Substitutions in a minibinder against a DUF1499 domain-containing protein

The target is a DUF1499 domain-containing protein from Gammaproteobacteria.

Target sequence: MQADSDELPCPESPNCVSSLVSGKQNISPLYFNDTDNSQIKERLVNTLQSWPNAEVISSNEQVVITVFTTPWLKFKDDLILIIRPDGRVDVRSSSRIGYYDFGANRRRVELLRATLTPVQ

Starting minibinder sequence: MNEKELREYSGFLEEAARAMAEDLGDPSAYEEFKRLMIERLLASGARTPLDVYRVMNRAAVEFFRAKEAQ

All structures and changes in binding described here are computed predictions, not laboratory measurements.

Step 1. The starting design is the first baseline, and p.Glu15Tyr alters its helix 1, where Glu15 lies against target Arg107 and forms a salt bridge with it. Predicted affinity decreases sharply, and the substitution is dropped. The variant has no reliable placement on the target, so its contacts cannot be read. Tyrosine removes a charge and adds a bulky ring, which may fit poorly beside the arginine.

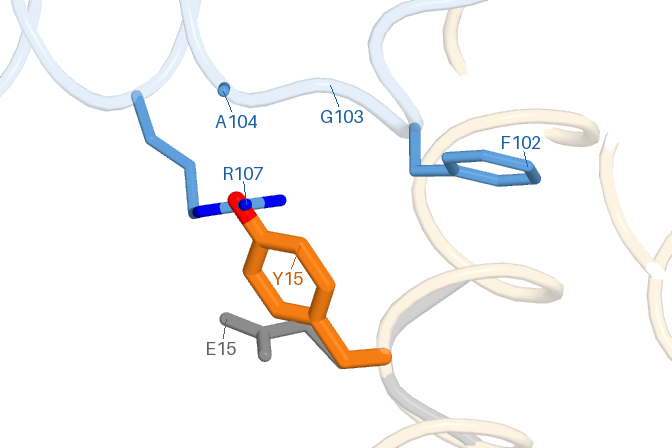
Close-up of p.Glu15Tyr laid onto the baseline's pose, with the old side chain gray, the new one orange, and target Phe102, Gly103, Ala104 and Arg107 blue. These views use one predicted model apiece and draw its polar contacts as dashes; only those that persist from model to model count as bonds in the text.

Step 2. The set p.Ala16Pro/p.Met56Leu/p.Val61Asp/p.Phe64Leu spans helices 1 and 3. Binder Ala16 and Met56 touch target Phe102, Val61 touches target Tyr99, and Phe64 covers target Pro14, Tyr99 and Tyr100. The result is a large decrease in predicted affinity, so the baseline stays. No dependable complex emerges. Proline may disrupt helix 1, and aspartate puts a charge against an aromatic ring, but neither can be singled out.

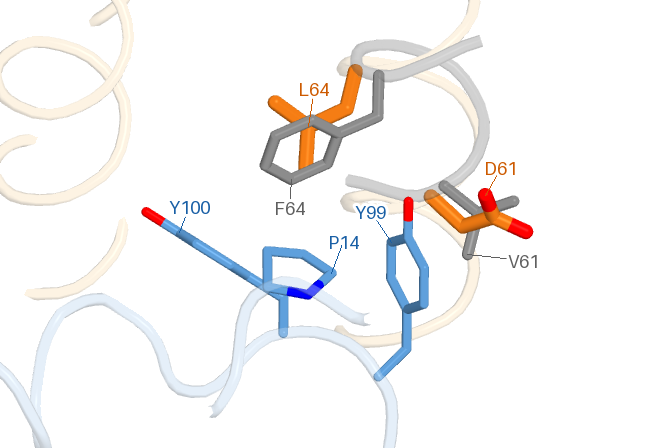
The substitutions p.Val61Asp/p.Phe64Leu beside target Pro14, Tyr99 and Tyr100.

Step 3. In p.Phe33Asn/p.Asn57Trp/p.Val61Ser/p.Phe64Gln, the first substitution falls in helix 2, where Phe33 meets target Phe102. On binder helix 3, Asn57 hydrogen-bonds to the backbone of target Tyr100, while Val61 and Phe64 share target Tyr99. Predicted affinity decreases steeply, and the set is discarded. The binder's position becomes uncertain. Making several nonpolar contact residues polar plausibly weakens packing on the target's aromatic loop, though the large tryptophan could also contribute.

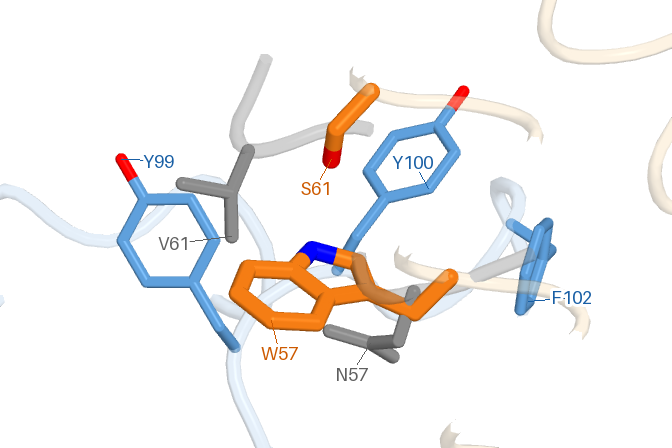
The substitutions p.Asn57Trp/p.Val61Ser with target Tyr99, Tyr100 and Phe102.

Step 4. Here p.Phe64Leu comes alone, replacing the helix 3 ring that rests on target Pro14, Tyr99 and Tyr100. Predicted affinity decreases, and Phe64 stays. The leucine only grazes target Pro14 and Tyr99 and no longer reaches Tyr100. Being hydrophobic is apparently not enough here, as a broad, flat ring can span a patch that a smaller, branched side chain cannot.

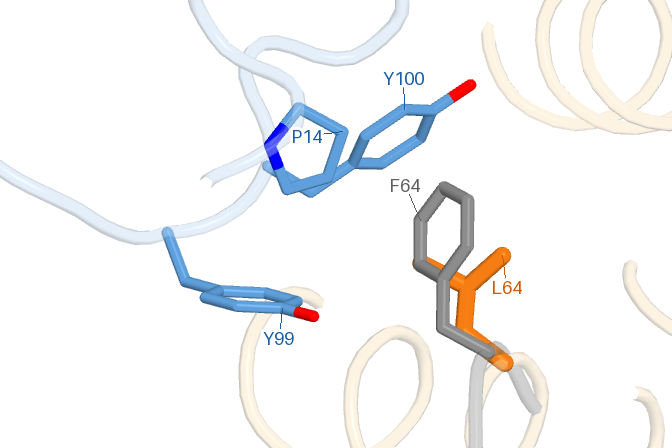
The substitution p.Phe64Leu among target Pro14, Tyr99 and Tyr100.

Step 5. The substitution p.Ala16Phe enlarges a helix 1 residue whose methyl group sits against target Phe102. A large decrease in predicted affinity follows, and the alanine is retained. The variant cannot be placed with any certainty. The likely reason is crowding: where alanine already touches the target, there may be no room for a whole ring.

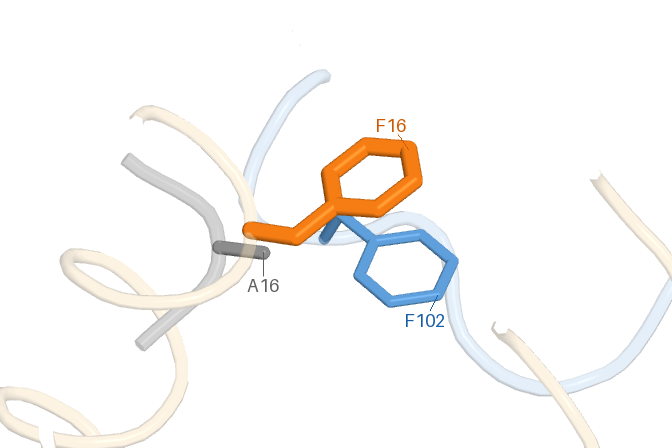
The substitution p.Ala16Phe next to target Phe102.

Step 6. The pair p.Asn57Tyr/p.Val61Ala changes helix 3, where Asn57 bonds to the backbone of target Tyr100 and Val61 contacts target Tyr99. Predicted affinity increases, making this variant the baseline. Binder Tyr57 gives up the hydrogen bond but lies against target Leu73, Phe75 and Phe102, and Ala61 still touches target Tyr99. Nearby, binder Tyr53 shifts from target Phe75 and Phe102 to Trp72, binder Ala60 replaces Met56 against target Phe102, and binder Arg65 reaches target Tyr99. Wider nonpolar coverage or a closer fit around the alanine could explain the gain.

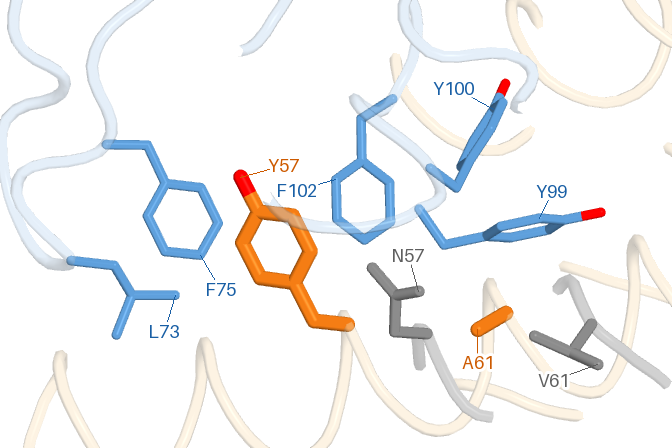
The substitutions p.Asn57Tyr/p.Val61Ala with target Leu73, Phe75, Tyr99, Tyr100 and Phe102.

Step 7. With p.Tyr57Gln, a flexible amide replaces the ring that contacts target Leu73, Phe75 and Phe102. This brings an increase in predicted affinity, and Gln57 joins Ala61 in the baseline. The glutamine hydrogen-bonds to the backbone of target Tyr99 and Tyr100 while still touching Phe102. Binder Tyr53 returns from target Trp72 to Phe75, binder Met56 regains target Phe102, and binder Arg65 leaves target Tyr99. Glutamine seems able to satisfy the loop's backbone while leaving its neighbours room to pack.

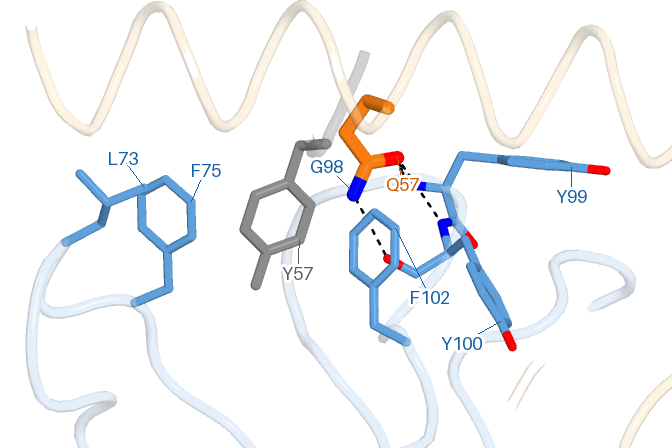
The substitution p.Tyr57Gln with target Leu73, Phe75, Gly98, Tyr99, Tyr100 and Phe102.

Step 8. On helix 1, p.Asp23Pro replaces an aspartate that hydrogen-bonds to target Tyr100 and sits near the like charge of target Asp101. Predicted affinity decreases greatly, leaving the baseline as it is. Proline makes no lasting contact with the target. Although some new packing appears elsewhere, binder Met20 loses its backbone hydrogen bond with target Tyr100, and binder Gln57 loses its bond to target Tyr99. Lost hydrogen bonds and a strained helix probably outweigh any relief from charge repulsion.

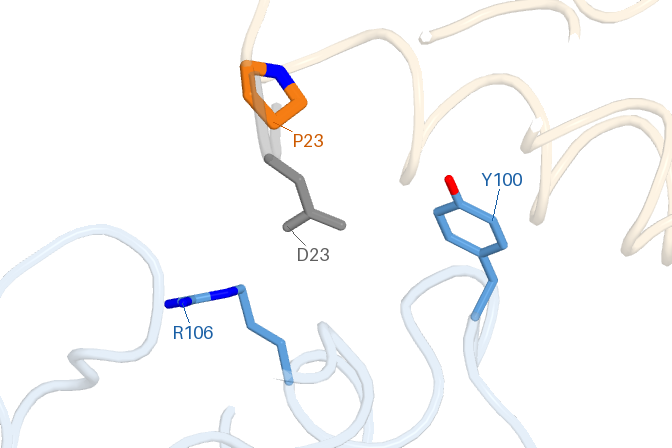
The substitution p.Asp23Pro near target Tyr100 and Arg106.

Step 9. The substitution p.Tyr53Ala shortens a helix 3 side chain that leans on target Leu73 and Phe75. Predicted affinity decreases, so the tyrosine is kept. Alanine still touches target Leu73 but falls short of Phe75, which lies in a strand. This suggests that the position needs enough reach to cover both.

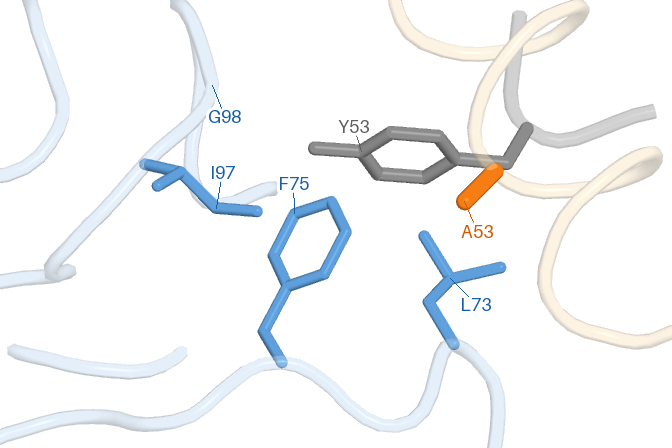
The substitution p.Tyr53Ala with target Leu73, Phe75, Ile97 and Gly98.

Step 10. Earlier in helix 3, p.Pro49Ala replaces a proline that just brushes target Leu73. Predicted affinity is essentially unchanged, and the baseline keeps Pro49. Alanine makes the same glancing contact, so neither residue appears to contribute much to the interface.

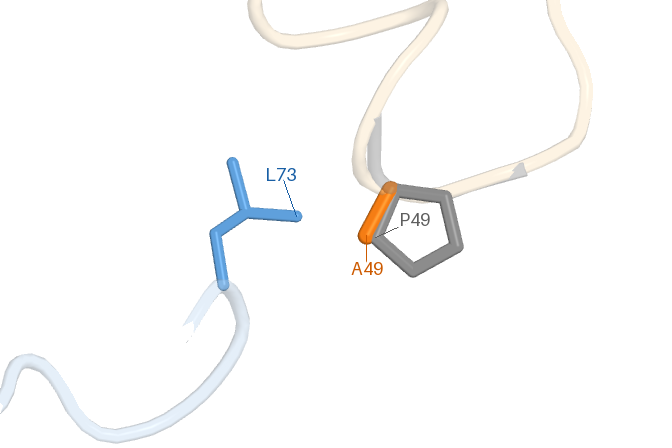
The substitution p.Pro49Ala beside target Leu73.

Step 11. This step combines p.Glu3Val/p.Gln57Asn/p.Phe64Leu/p.Glu68Arg. Binder Glu3 in helix 1 and Glu68 in helix 3 have no stable partners on the target. Binder Gln57 bonds to the backbone of target Tyr99 and Tyr100 and touches Phe102, while binder Phe64 covers target Pro14, Tyr99 and Tyr100. Predicted affinity decreases sharply, and none of the substitutions is kept. Asn57 preserves the backbone bonds but packs against target Tyr99 instead of Phe102. Leu64 retains only target Tyr99, which Arg68 skims, and Val3 stays unengaged. Step 4 implicates the leucine, and the shorter amide may add to the cost.

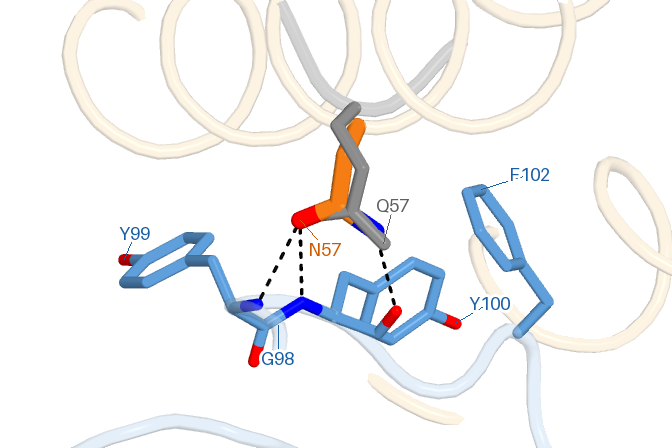
The substitution p.Gln57Asn with target Gly98, Tyr99, Tyr100 and Phe102.

Step 12. The next combination is p.Glu15Gln/p.Glu22Leu/p.Pro49Lys/p.Ala66Arg. On binder helix 1, Glu15 forms a salt bridge with target Arg107, and Glu22 lightly touches target Arg106. On helix 3, Pro49 brushes target Leu73, and Ala66 has no consistent contact. Predicted affinity increases, and all four enter the baseline. Gln15 now lies against target Arg107, Leu22 against target Arg106 and Lys49 against target Trp72, while Arg66 finds no partner. Arginine and lysine have long hydrocarbon stems that can pack against nonpolar groups, so added packing is a plausible cause, though no single substitution is isolated.

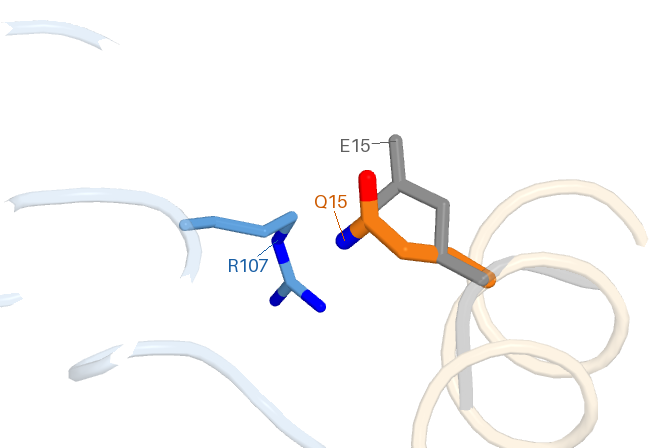
The substitution p.Glu15Gln beside target Arg107.

Step 13. The substitution p.Asp23Leu revisits the helix 1 aspartate, which in this baseline hydrogen-bonds to target Tyr100, lies near Asp101 and forms a salt bridge with Arg106. There is a decrease in predicted affinity, and Asp23 remains. Leucine settles against target Pro14 and Lys24 instead. Among other shifts, binder Leu22 loses target Arg106, and binder Phe33 and Ala60 lose target Phe102. Because leucine suits a helix, this result and step 8 together suggest that the aspartate's polar bonds matter in their own right.

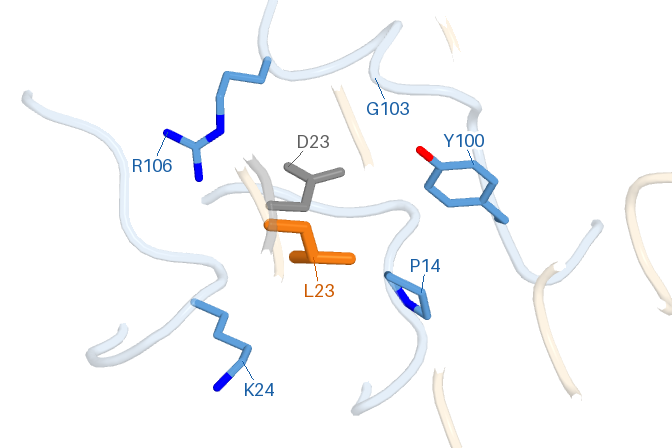
The substitution p.Asp23Leu with target Pro14, Lys24, Tyr100, Gly103 and Arg106.

Step 14. The reversion p.Gln15Glu restores a charge to helix 1 where glutamine rests on target Arg107. Predicted affinity holds about level, and Gln15 is carried forward. The glutamate only skims target Phe102 and Arg107, with no salt bridge. The gain in step 12 therefore probably arises among the other substitutions, and the loss in step 1 more likely reflects bulk than missing charge.

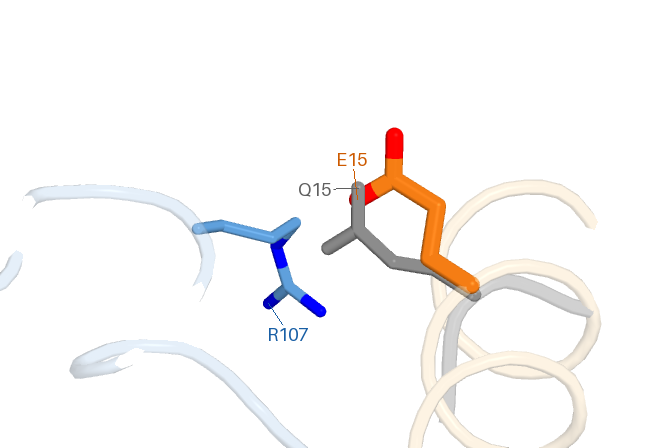
The substitution p.Gln15Glu beside target Arg107.

Step 15. The set p.Phe12Tyr/p.Met20Arg/p.Leu24Phe/p.Tyr53Trp falls mostly on helix 1. There Phe12 touches target Phe102, Met20 has packing and a backbone hydrogen bond with target Tyr100, and Leu24 has a backbone hydrogen bond with target Lys24. On helix 3, Tyr53 covers target Leu73 and Phe75. Predicted affinity decreases by a wide margin, so the baseline stands. The modelled complex is too uncertain to supply an explanation. Every new side chain is larger, which makes crowding a reasonable guess.

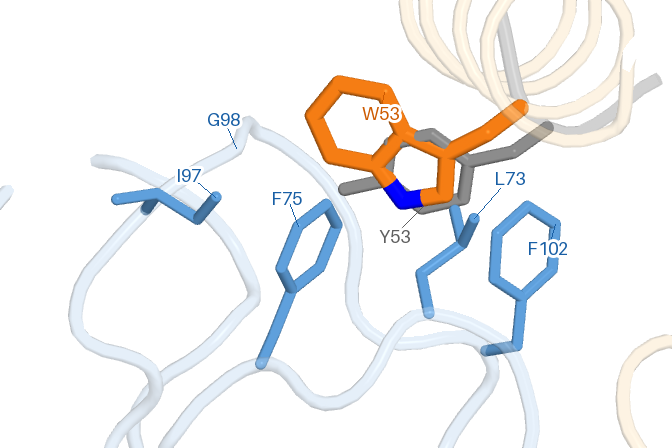
The substitution p.Tyr53Trp with target Leu73, Phe75, Ile97, Gly98 and Phe102.

Step 16. All three helices change in p.Ala19Ile/p.Phe33Leu/p.Met56Gln/p.Ala60Trp. Binder Ala19 grazes target Tyr100, Phe102, Gly103 and Arg107. Binder Phe33, Met56 and Ala60 surround target Phe102, with Ala60 also touching target Tyr100. The decrease in predicted affinity is large, and the set is rejected. No trustworthy binding arrangement is found. Enlarging the alanines may fill space that the target's rings need, and the other substitutions may weaken the nonpolar lining, but these effects cannot be separated.

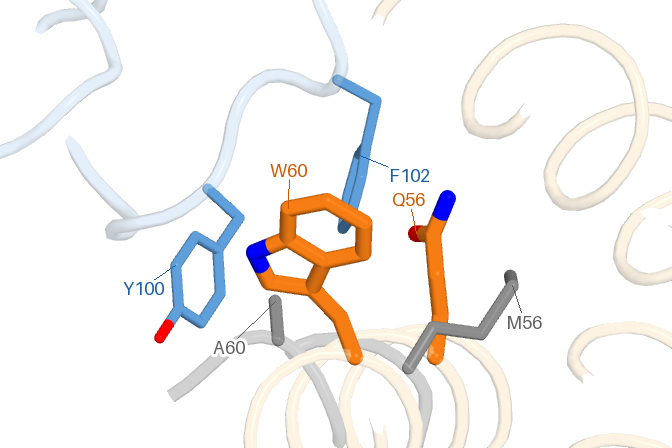
The substitutions p.Met56Gln/p.Ala60Trp near target Tyr100 and Phe102.

Step 17. The set p.Met20Val/p.Leu22Glu/p.Leu24Val/p.Tyr53Val replaces the helix 1 partners of target Tyr100, Arg106 and Lys24, respectively, and the helix 3 partner of target Leu73 and Phe75. Predicted affinity decreases strongly, and the baseline is unchanged. Val20 keeps its contacts with target Tyr100, but Glu22 disengages, Val24 only brushes target Lys24, and Val53 misses target Phe75. Binder Asp23 also loses its salt bridge, and binder Ala19 takes over from Phe12 against target Phe102. The shortened residue 53 echoes step 9, and valine's low helix propensity may compound the lost contacts.

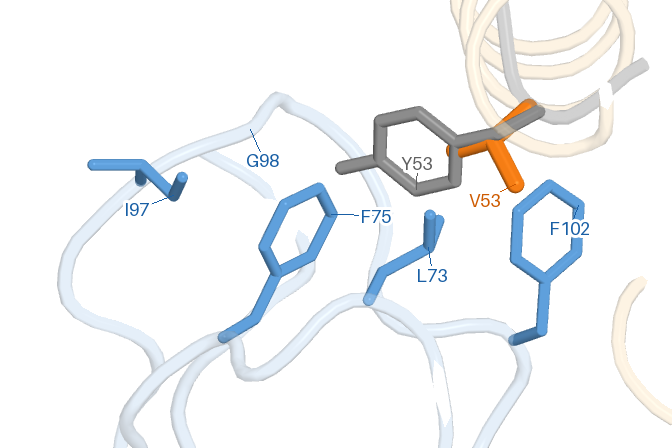
The substitution p.Tyr53Val with target Leu73, Phe75, Ile97, Gly98 and Phe102.

The best design overall is the baseline from step 12, which differs from the start by p.Glu15Gln/p.Glu22Leu/p.Pro49Lys/p.Asn57Gln/p.Val61Ala/p.Ala66Arg. Its predicted affinity is far higher than the starting design's, and its interface is modelled with confidence.

Final sequence: MNEKELREYSGFLEQAARAMALDLGDPSAYEEFKRLMIERLLASGARTKLDVYRVMQRAAAEFFRRKEAQ

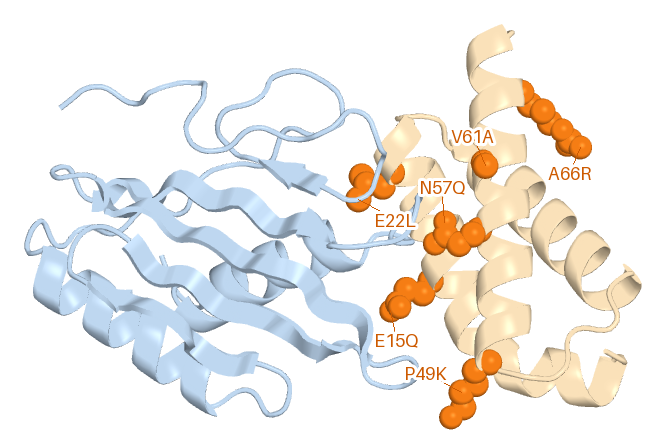
The whole final complex, with the target pale blue, the binder pale orange and the side chains that differ from the start shown as orange spheres.

The predictions favor a binder that fits closely around the target's loop residues Tyr99, Tyr100 and Phe102. Binder Phe12, Met20, Phe33 and Met56 supply a nonpolar lining, with small alanines at positions 16, 60 and 61, although only position 16 among these is tested alone. Aromatic rings are favored at binder position 64, to span target Pro14, Tyr99 and Tyr100, and at position 53, to cover target Leu73 and Phe75.

The favored polar anchors are binder Gln57, which combines backbone hydrogen bonds with packing, and binder Asp23, which engages target Tyr100 and Arg106 despite a nearby like charge. Binder position 15 accepts glutamine or glutamate. Binder Leu22 and Lys49 extend the interface to target Arg106 and Trp72, but they are supported only as part of a group.

The predictions argue against aromatic bulk at binder positions 15 and 16, proline or leucine at 23, and smaller side chains at 53 and 64. With less certainty about the individual culprits, they also disfavor combinations that crowd the space around target Phe102 or make its lining more polar.